The target is a DUF3224 domain-containing protein from Pseudonocardiaceae, and the sequence used may be one domain of it. The site addressed here spans several β-strands and their neighbouring loops.

Target sequence: MSTNTYTMTSWDEHVVAGTDTGPRYAHAHATFTYQGVIEGTASVDYLLYYDEATGHGGQRAPGYGRIEGSVAGRSGTFVIRHDVAYSDDGISDRFTVVPGSGTGELTGLSGSGTAASASETVPYTFDYHLPERRAESANTRTRTADTP

The binder was an antibody Fv, which began as: VH: EVQLQESGPSLVKPSQTLSLTCSVTGDSVKSGFQSWIRKFPGNKLEYMGYILSESYIYYHPSLKSRISITRDTSKNQHYLQLSSVTTEDTATYYCANNLLEYWGEGTLVTVSA VL: DIVLTQSPATLSVTPGDSVSLSCRASQSVDKLLHWYQQKSHESPRLLIKYANERESGIPSRFSGSGSGTDFTLSINSVETEDFGMYFCQQDLTRNKTFGGGTKLEIK

In silico complex, binder last:
């Protein structure tokens, strides 16, 4: 079983409003690889606010990410809403599956998780629910199968 | 097939700046963390730092006042500069990718008067 | 800094022997520990990531175990090409640290 981690693979940031030396907000497009219960790749877009001080903790970076891959071996895509806090000491992330965003075998996926790290490799938790395969459970009225 | 190759001078005088280039093929320096590591005589390895982008760089605290890691994405290269070197900076210098799964061949840099 | 202590410092064996190399961390690194091999005149090569996940292309005689502070690299039936240095490295913090290494040498 692979360890639950994600690793940032790119970060492209630009100022949306404000000045390079003053208050501003920026958009960052980042990519990640996931291993563990989630396997695959993600693209995440964050909005960041900076006051004049750089490197300060306590800032938030809300974002949405789209994951392509699998959850517990079931393949598809889904969207995660991220709420990242970052500082000189690292990051913490609280993330939630956007309801209704799952495709393929991930249709009906729900869940949430957390991650924290001072490193580029970030261990995560993910508490999720995947619906049972509906065709398999439908007409198995065991009344025909279990009265022998 | 990712390949990394260090280049630069093998001999540097004390108080000068050590400058090394890492050339990458088979992958882009825009993807993942680009790292520098050095190995001292006696097999001690030290992680020096990485660059992910111009706004996302990490330096080991013991080196922070002397180190610079930069990149040129058009040349697919990243660079190490270490200023004010002493004989204690004599080491084999390696560049490596994000997960340290691919390392360059290493280049021995000797700091000597 | 997280200190990684590797033991033994040197391990002398005959090809065909099975061996275990130890890495102990000064604090828990969870499973964020990696093993490298460095043969003479070569660069380090990643063998095991996340304590027990063999890197692609690494022979099955290499295996890793452990979590938290105590980790083991095992080599089942050492081959002549296995002689060299072995390092552990923690990935919990950005100022990553390496162990001092174990030299595997022919008896």
């Amino acid at each position: 079983m692979s360890t639950n981690t994600y690793t940032m693979t790119s970060w492209d940031e630009h100022v949306v409003a404000g000045t390079d030396t003053g208050p501003r907000y920026a958009h960052a497009h980042a990519t990640f690889t996931y291993q563990g219960v989630i396997e695959g790749t993600a693209s995440v877009d964050y909005l960041l606010y900076y006051d004049e001080a750089t490197g300060h903790g306590g800032q938030r970076a809300p974002g949405y990410g789209r994951i392509e891959g699998s959850v517990a071996g079931r393949s598809g895509t889904f969207v995660i809403r991220h709420d990242v806090a970052y500082s000189d000491d690292g990051i913490s992330d609280r993330f939630t599956v956007v309801p209704g965003s799952g495709t393929g075998e991930l249709t009906g996926l729900s869940g949430s998780g957390t991650a924290a790290s001072a490193s580029e490799t970030v261990p995560y938790t993910f508490d999720y629910h995947l619906p049972e395969r509906r065709a398999e459970s439908a007409n198995t009225r065991t009344r025909t199968a279990d009265t022998p | 097939e990712v390949q990394l190759q260090e280049s630069g001078p093998s001999l540097v005088k004390p108080s000068q700046t050590l400058s090394l280039t890492c050339s990458v093929t088979g992958d882009s320096v825009k993807s993942g963390f680009q790292s520098w590591i050095r190995k001292f005589p006696g097999n001690k390895l030290e992680y020096m730092g990485y660059i992910l982008s111009e706004s996302y760089i990490y330096y080991h605290p013991s080196l922070k006042s002397r180190i610079s890691i930069t990149r040129d994405t058009s040349k697919n290269q990243h660079y190490l500069q270490l200023s004010s070197v002493t004989t204690e900076d004599t080491a084999t210098y390696y560049c490596a990718n994000n997960l340290l799964e691919y390392w360059g061949e290493g280049t021995l840099v000797t700091v000597s008067a | 800094d997280i200190v990684l202590t590797q033991s033994p410092a040197t391990l002398s064996v005959t090809p065909g022997d099975s061996v275990s190399l130890s890495c102990r961390a000064s604090q828990s690194v969870d499973k964020l520990l990696h093993w490298y091999q460095q043969k003479s005149h070569e660069s380090p090569r990643l063998l095991i990531k996340y304590a027990n996940e063999r890197e692609s292309g690494i022979p099955s005689r290499f295996s890793g175990s452990g979590s938290g502070t105590d980790f083991t690299l095992s080599i089942n039936s050492v081959e002549t090409e296995d002689f060299g240095m072995y390092f552990c490295q923690q990935d919990l913090t950005r100022n990553k640290t390496f162990g001092g290494g174990t030299k595997l040498e022919i008896k």

All structures and outcomes here were predicted, and none rests on a binding measurement. Residues are numbered sequentially along each chain, without an antibody numbering scheme. Antibody residues are marked heavy or light, and all others belong to the target.

At the outset, heavy F33, L52 and Y56 covered a patch around target M8 and W11, while light CDR3 met the loop carrying A118, S119 and E120. Each round was compared with the baseline, the best design up to that point.

Round 1 combined heavy S31→A, heavy L52→K, heavy S53→T and light L92→I, and predicted binding was much weaker. No reliable pose emerged. Heavy L52 had rested against M8, S10 and W11, whereas the other three hardly reached the target. A charge on that largely nonpolar patch may have been costly, but its effect was not isolated.

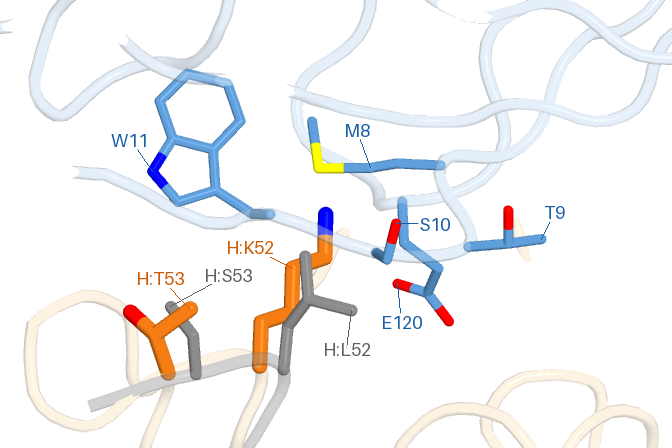
Heavy L52→K and S53→T laid onto the baseline pose near target M8, S10 and W11, with old side chains gray, new ones orange and target residues blue. Here and below, any dashes link polar atoms that lie close in one sampled model; the description keeps to bonds found in a majority of the models.

In round 2, heavy S53→D, heavy N98→L, light Y50→H and light R94→N were predicted to be very damaging. The variant could not be placed with confidence. The mutations put at risk the packing of light Y50 against T3, T5, Q35 and T121, and the hydrogen bonds from light R94 to the D88 and A118 backbones.

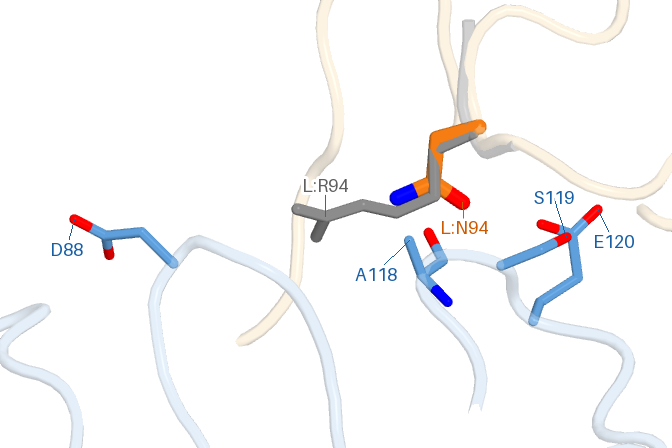
Light R94→N laid onto the baseline pose near target D88 and A118.

Round 3 tried heavy Y56→F, which was expected to hurt. The tyrosine had lain against M8 and W11. Phenylalanine lacks only its hydroxyl, yet the pose became uncertain, and the contacts did not explain why.

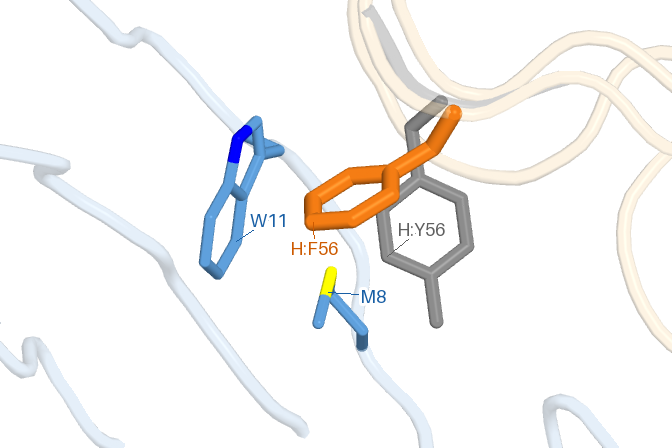
Heavy Y56→F laid onto the baseline pose beside target M8 and W11.

Round 4 tried heavy Y56→K, which was predicted to strengthen binding and was kept. Lysine still lay against M8 and W11, as its long hydrocarbon stem allows. Elsewhere, target E120 gained a hydrogen bond from heavy Y50 and a salt bridge with light R94, and was no longer close to the like charge of light D91. The benefit may have come from these better surroundings for E120.

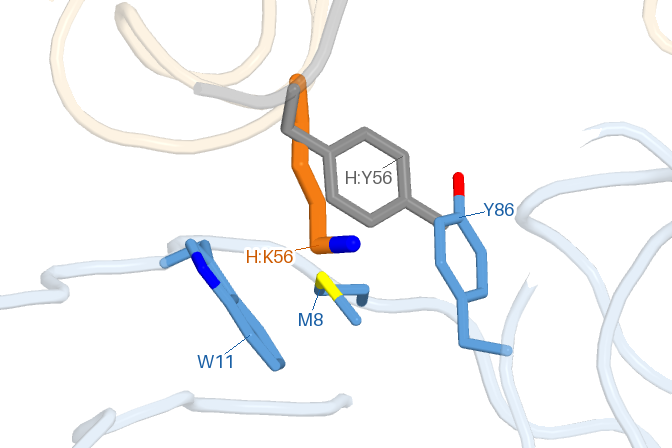
Heavy Y56→K beside target M8, W11 and Y86.

With light R94→N alone in round 5, predicted binding was much weaker. The arginine had bonded to the D88 backbone, leaned on S119 and paired with E120. Asparagine is shorter and neutral, so it could not keep the salt bridge, and in this background no dependable alternative pose appeared.

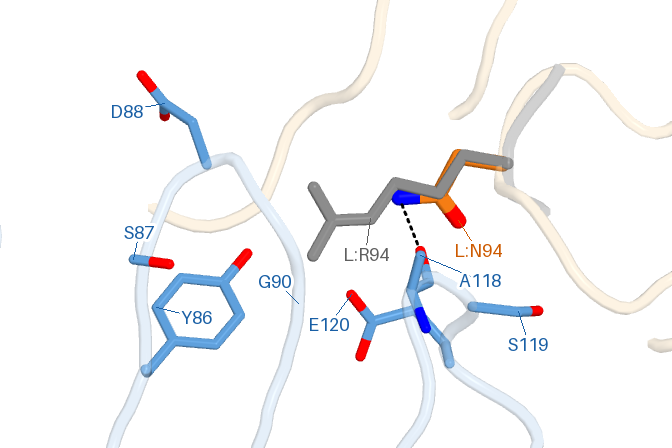
Light R94→N near target D88, S119 and E120.

Round 6 brought together heavy K30→L, heavy G32→N, heavy K56→Y and light R94→W, giving a far poorer predicted binder. Its placement was unresolved. The set undid round 4, removed the arginine paired with E120 and added a side chain where heavy G32 had bonded backbone to backbone with T9. Any of these could have contributed.

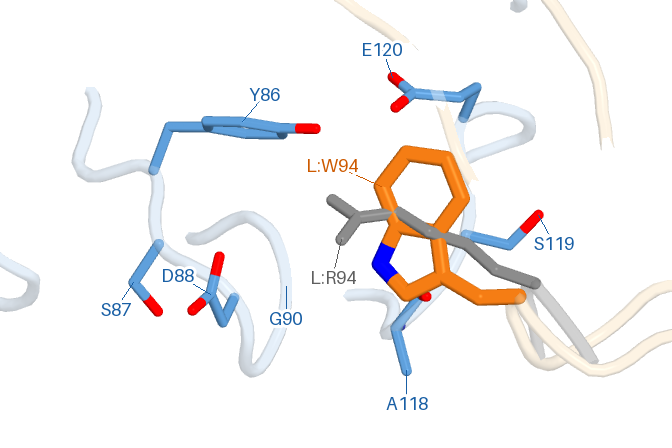
Light R94→W laid onto the baseline pose near target D88, S119 and E120.

In round 7, heavy G32→H, heavy L99→D and light R94→N were predicted to be advantageous, and all three entered the baseline. The pose shifted. In CDR3, heavy L99 had made no consistent contact, but the aspartate hydrogen-bonded to the E120 and T121 backbones and the T121 side chain, despite the nearby charge of E120. Heavy H32 gave up the backbone bond to T9, while light N94 bonded to the S87 backbone and rested on D88.

The light-chain mutation from round 5 was thus accommodated in new company. The bonds from heavy D99 plausibly supported a pose that no longer needed the arginine, although no variant tested that separately.

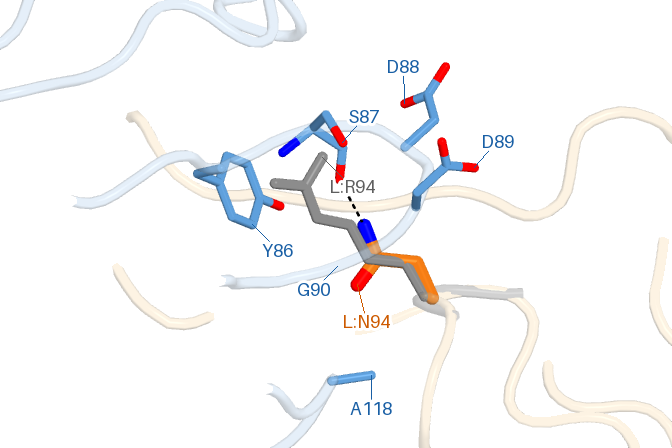
Light R94→N near target S87 and D88, with the previous binder laid onto the new pose.

Heavy S31→N, in round 8, was expected to help and was carried forward. This CDR1 serine had lacked a steady partner, whereas the longer asparagine reached S10 and hydrogen-bonded to the W11 backbone. Amides suit exposed strand backbone because they can both donate and accept hydrogen bonds. Neighbouring heavy H32 also gained contact with T9 and a bond to E120.

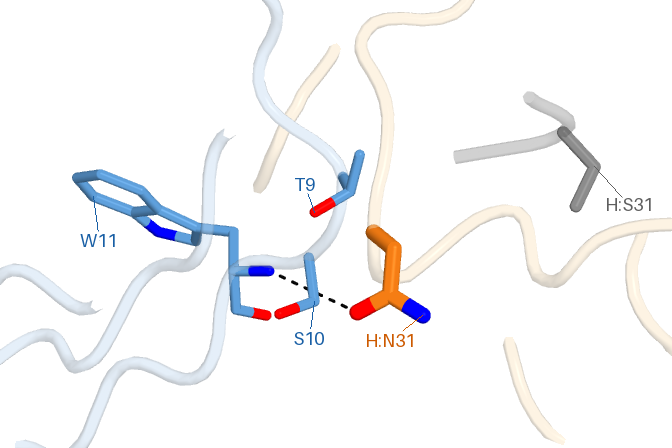
Heavy S31→N beside target T9, S10 and W11, with the previous binder laid onto the new pose.

Round 9 introduced heavy F33→I, heavy K56→V, heavy I57→L and light L92→F, which were predicted to weaken binding greatly. No trustworthy pose remained. Heavy F33 had contacted M8, Y86 and E120, and heavy K56 by now lay against W11 and Y86, paired with E13 and bonded to target Y50. The shorter, branched replacements perhaps could not span those distances.

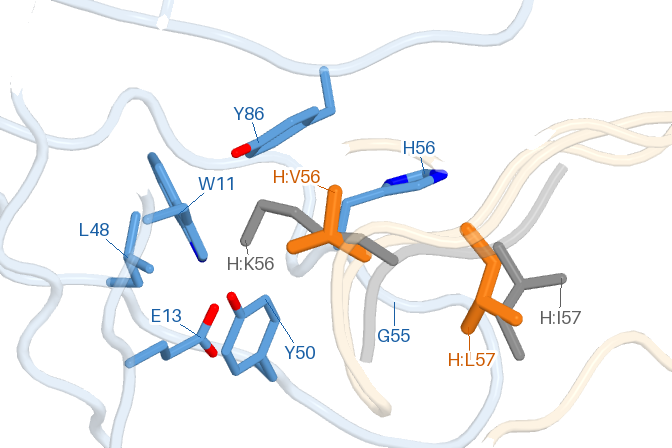
Heavy K56→V and I57→L near target W11, E13, H56 and Y86.

Round 10 tested light K96→L, and predicted binding was far weaker. The lysine had rested on A118 and hydrogen-bonded to its backbone and to S119. Leucine, whose side chain cannot form such bonds, made no lasting contact. Bonds from heavy N98 and light D91 to S119 also disappeared, suggesting an interdependent network around this loop.

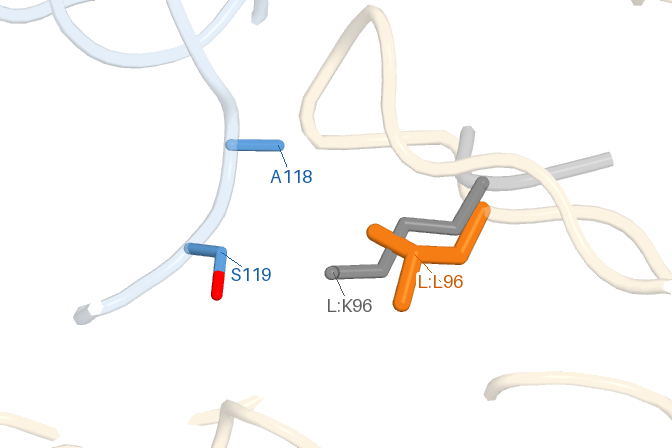
Light K96→L beside target A118 and S119.

Light D91→S, in round 11, was expected to hurt badly. The backbone bond with A118 survived, but the aspartate's bond to S119 was lost, as were those from heavy N98 to S119 and heavy N31 to W11. Serine may have been too short, or too weak an acceptor, to replace the carboxylate.

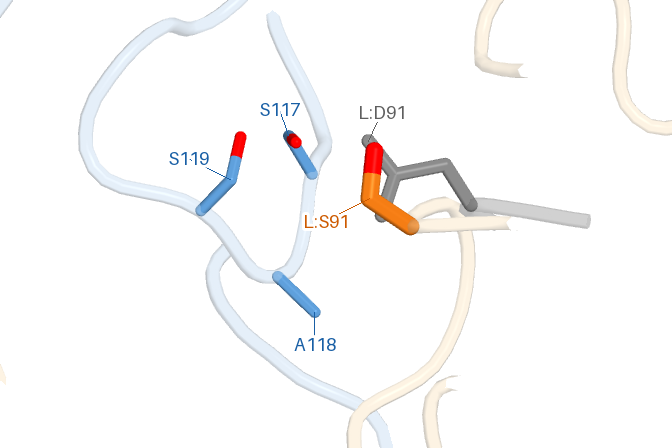
Light D91→S beside target S117, A118 and S119.

Round 12 combined heavy N31→S, heavy N98→L, light D91→S and light N94→S into a much poorer predicted binder. Heavy S31 lost hold of S10 and W11, and heavy L98 touched S119 and E120 without hydrogen bonding. Light S91 exchanged the S119 bond for a backbone bond to S117, and light S94 lost the bonds to S87 and D88. The net loss of polar contacts probably mattered, though no single mutation could be blamed.

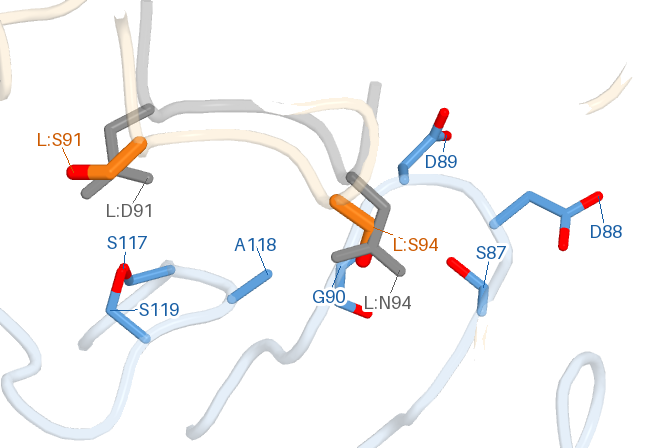
Light N94→S and D91→S near target S87, D88, S117 and S119.

In round 13, heavy N98→Q was predicted to weaken binding. The asparagine had hydrogen-bonded with S119 and the E120 backbone, while glutamine only grazed E120. Light Y50 and light E53 also lost packing against T3. Since the amide was retained, the extra methylene likely spoiled the fit.

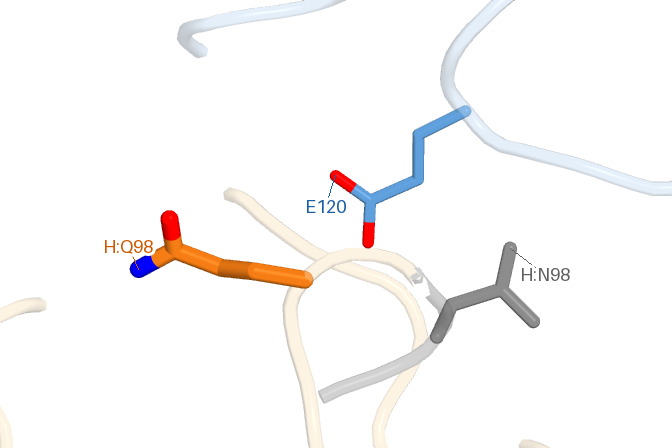
Heavy N98→Q beside target E120, with the previous binder laid onto the new pose.

With heavy F33→W in round 14, predicted binding was weaker. Tryptophan kept the M8 and E120 contacts and exchanged Y86 for I91 and S119. However, heavy H32 lost its packing on T9 and heavy N98 its bond to S119, so the larger ring may have displaced its neighbours.

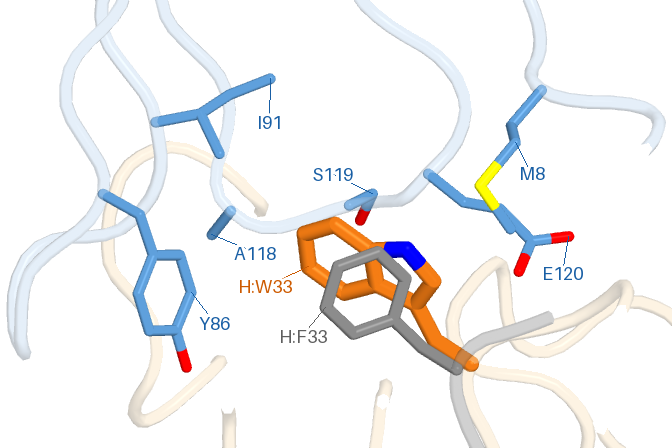
Heavy F33→W among target M8, Y86, I91, S119 and E120.

Round 15 made heavy K56→F, heavy Y58→F, light L32→N and light E55→A, yielding a better predicted binder that became the baseline. Heavy F56 gave up the lysine's links to target E13 and Y50 but nestled among W11, L48, Y86 and I91, a hydrophobic cluster well suited to a ring. Heavy S53 now bonded to E13. Light N32 traded packing on P123 for a hydrogen bond to S117, heavy F58 largely withdrew from D88, and light position 55 had no steady contact before or after.

The credit could not be divided among the four. Phenylalanine at heavy 56 had been unfavourable in round 3, so its value apparently depended on the shifted pose or the accompanying mutations.

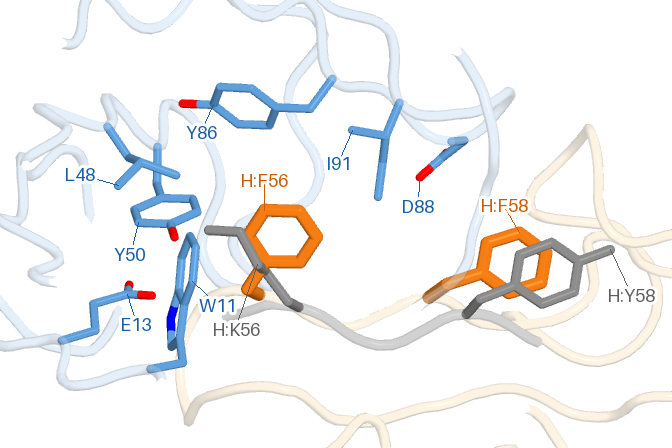
Heavy K56→F and Y58→F near target W11, L48, Y86, D88 and I91.

Heavy S53→A, in round 16, was predicted to be tolerated, with binding about unchanged, and the baseline kept its serine. Alanine still touched E13 but could not hydrogen-bond to it, which suggested that this bond contributed little.

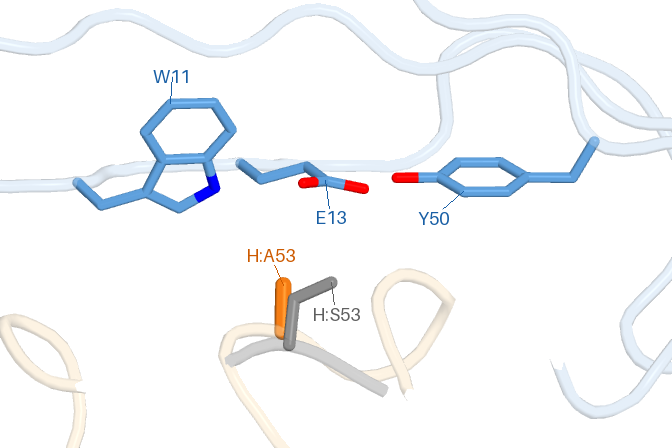
Heavy S53→A beside target W11, E13 and Y50.

Round 17 tried heavy S53→Y, light N32→Q, light L92→M and light K96→Y, a set predicted to be highly damaging. Heavy Y53 bonded to the E13 backbone, and light Y96 preserved the A118 contacts. But light Q32 lost the S117 bond, light M92 left A116, and heavy F56 slipped off L48 and I91. The added bulk may have unseated both chains.

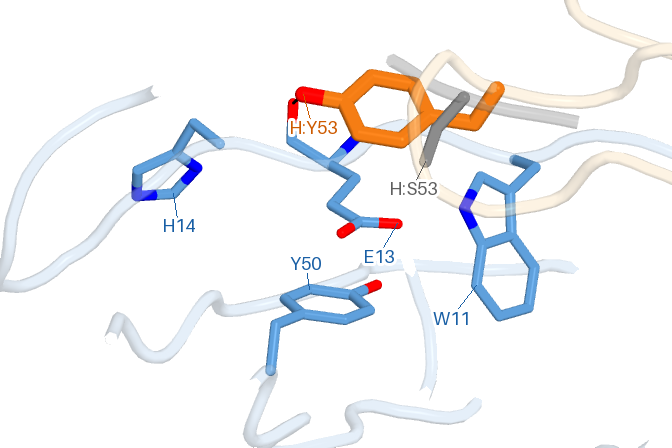
Heavy S53→Y beside target W11, E13, H14 and Y50.

The best design overall came from round 15, with a confidently modelled interface and far stronger predicted binding than the start. It carried heavy S31→N, G32→H, Y56→F, Y58→F and L99→D, together with light L32→N, E55→A and R94→N.

Final sequences: VH: EVQLQESGPSLVKPSQTLSLTCSVTGDSVKNHFQSWIRKFPGNKLEYMGYILSESFIFYHPSLKSRISITRDTSKNQHYLQLSSVTTEDTATYYCANNDLEYWGEGTLVTVSA VL: DIVLTQSPATLSVTPGDSVSLSCRASQSVDKNLHWYQQKSHESPRLLIKYANERASGIPSRFSGSGSGTDFTLSINSVETEDFGMYFCQQDLTNNKTFGGGTKLEIK

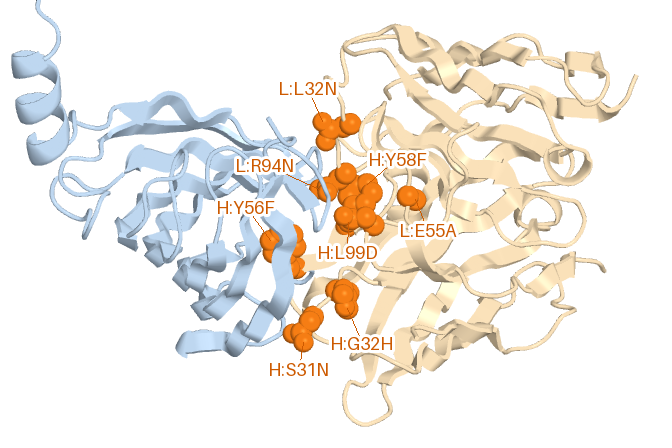
The whole final complex, with the target pale blue, the binder pale orange and side chains that differ from the start as orange spheres.

For this target, the predictions favored nonpolar packing on the strands and closely fitted hydrogen bonds along the loops. Heavy F33, L52 and F56 covered the surface formed by M8, W11, L48, Y86 and I91, although the ring at heavy 56 was favored only in the later background. Heavy N31 supplied an amide for the W11 backbone. The stretch from S117 to T121 was held by polar residues, notably heavy H32 and D99 and light N32, D91 and K96, while light N94 met the loop around D88 once the pose had shifted. Heavy 53 accepted either serine or alanine.

The predictions argued against enlarging heavy F33 to tryptophan, lengthening heavy N98 to glutamine, shortening light D91 to serine or replacing light K96 with leucine. They also favored judging each side chain in its current setting, since the same residue at heavy 56 or light 94 fared differently as the interface around it changed.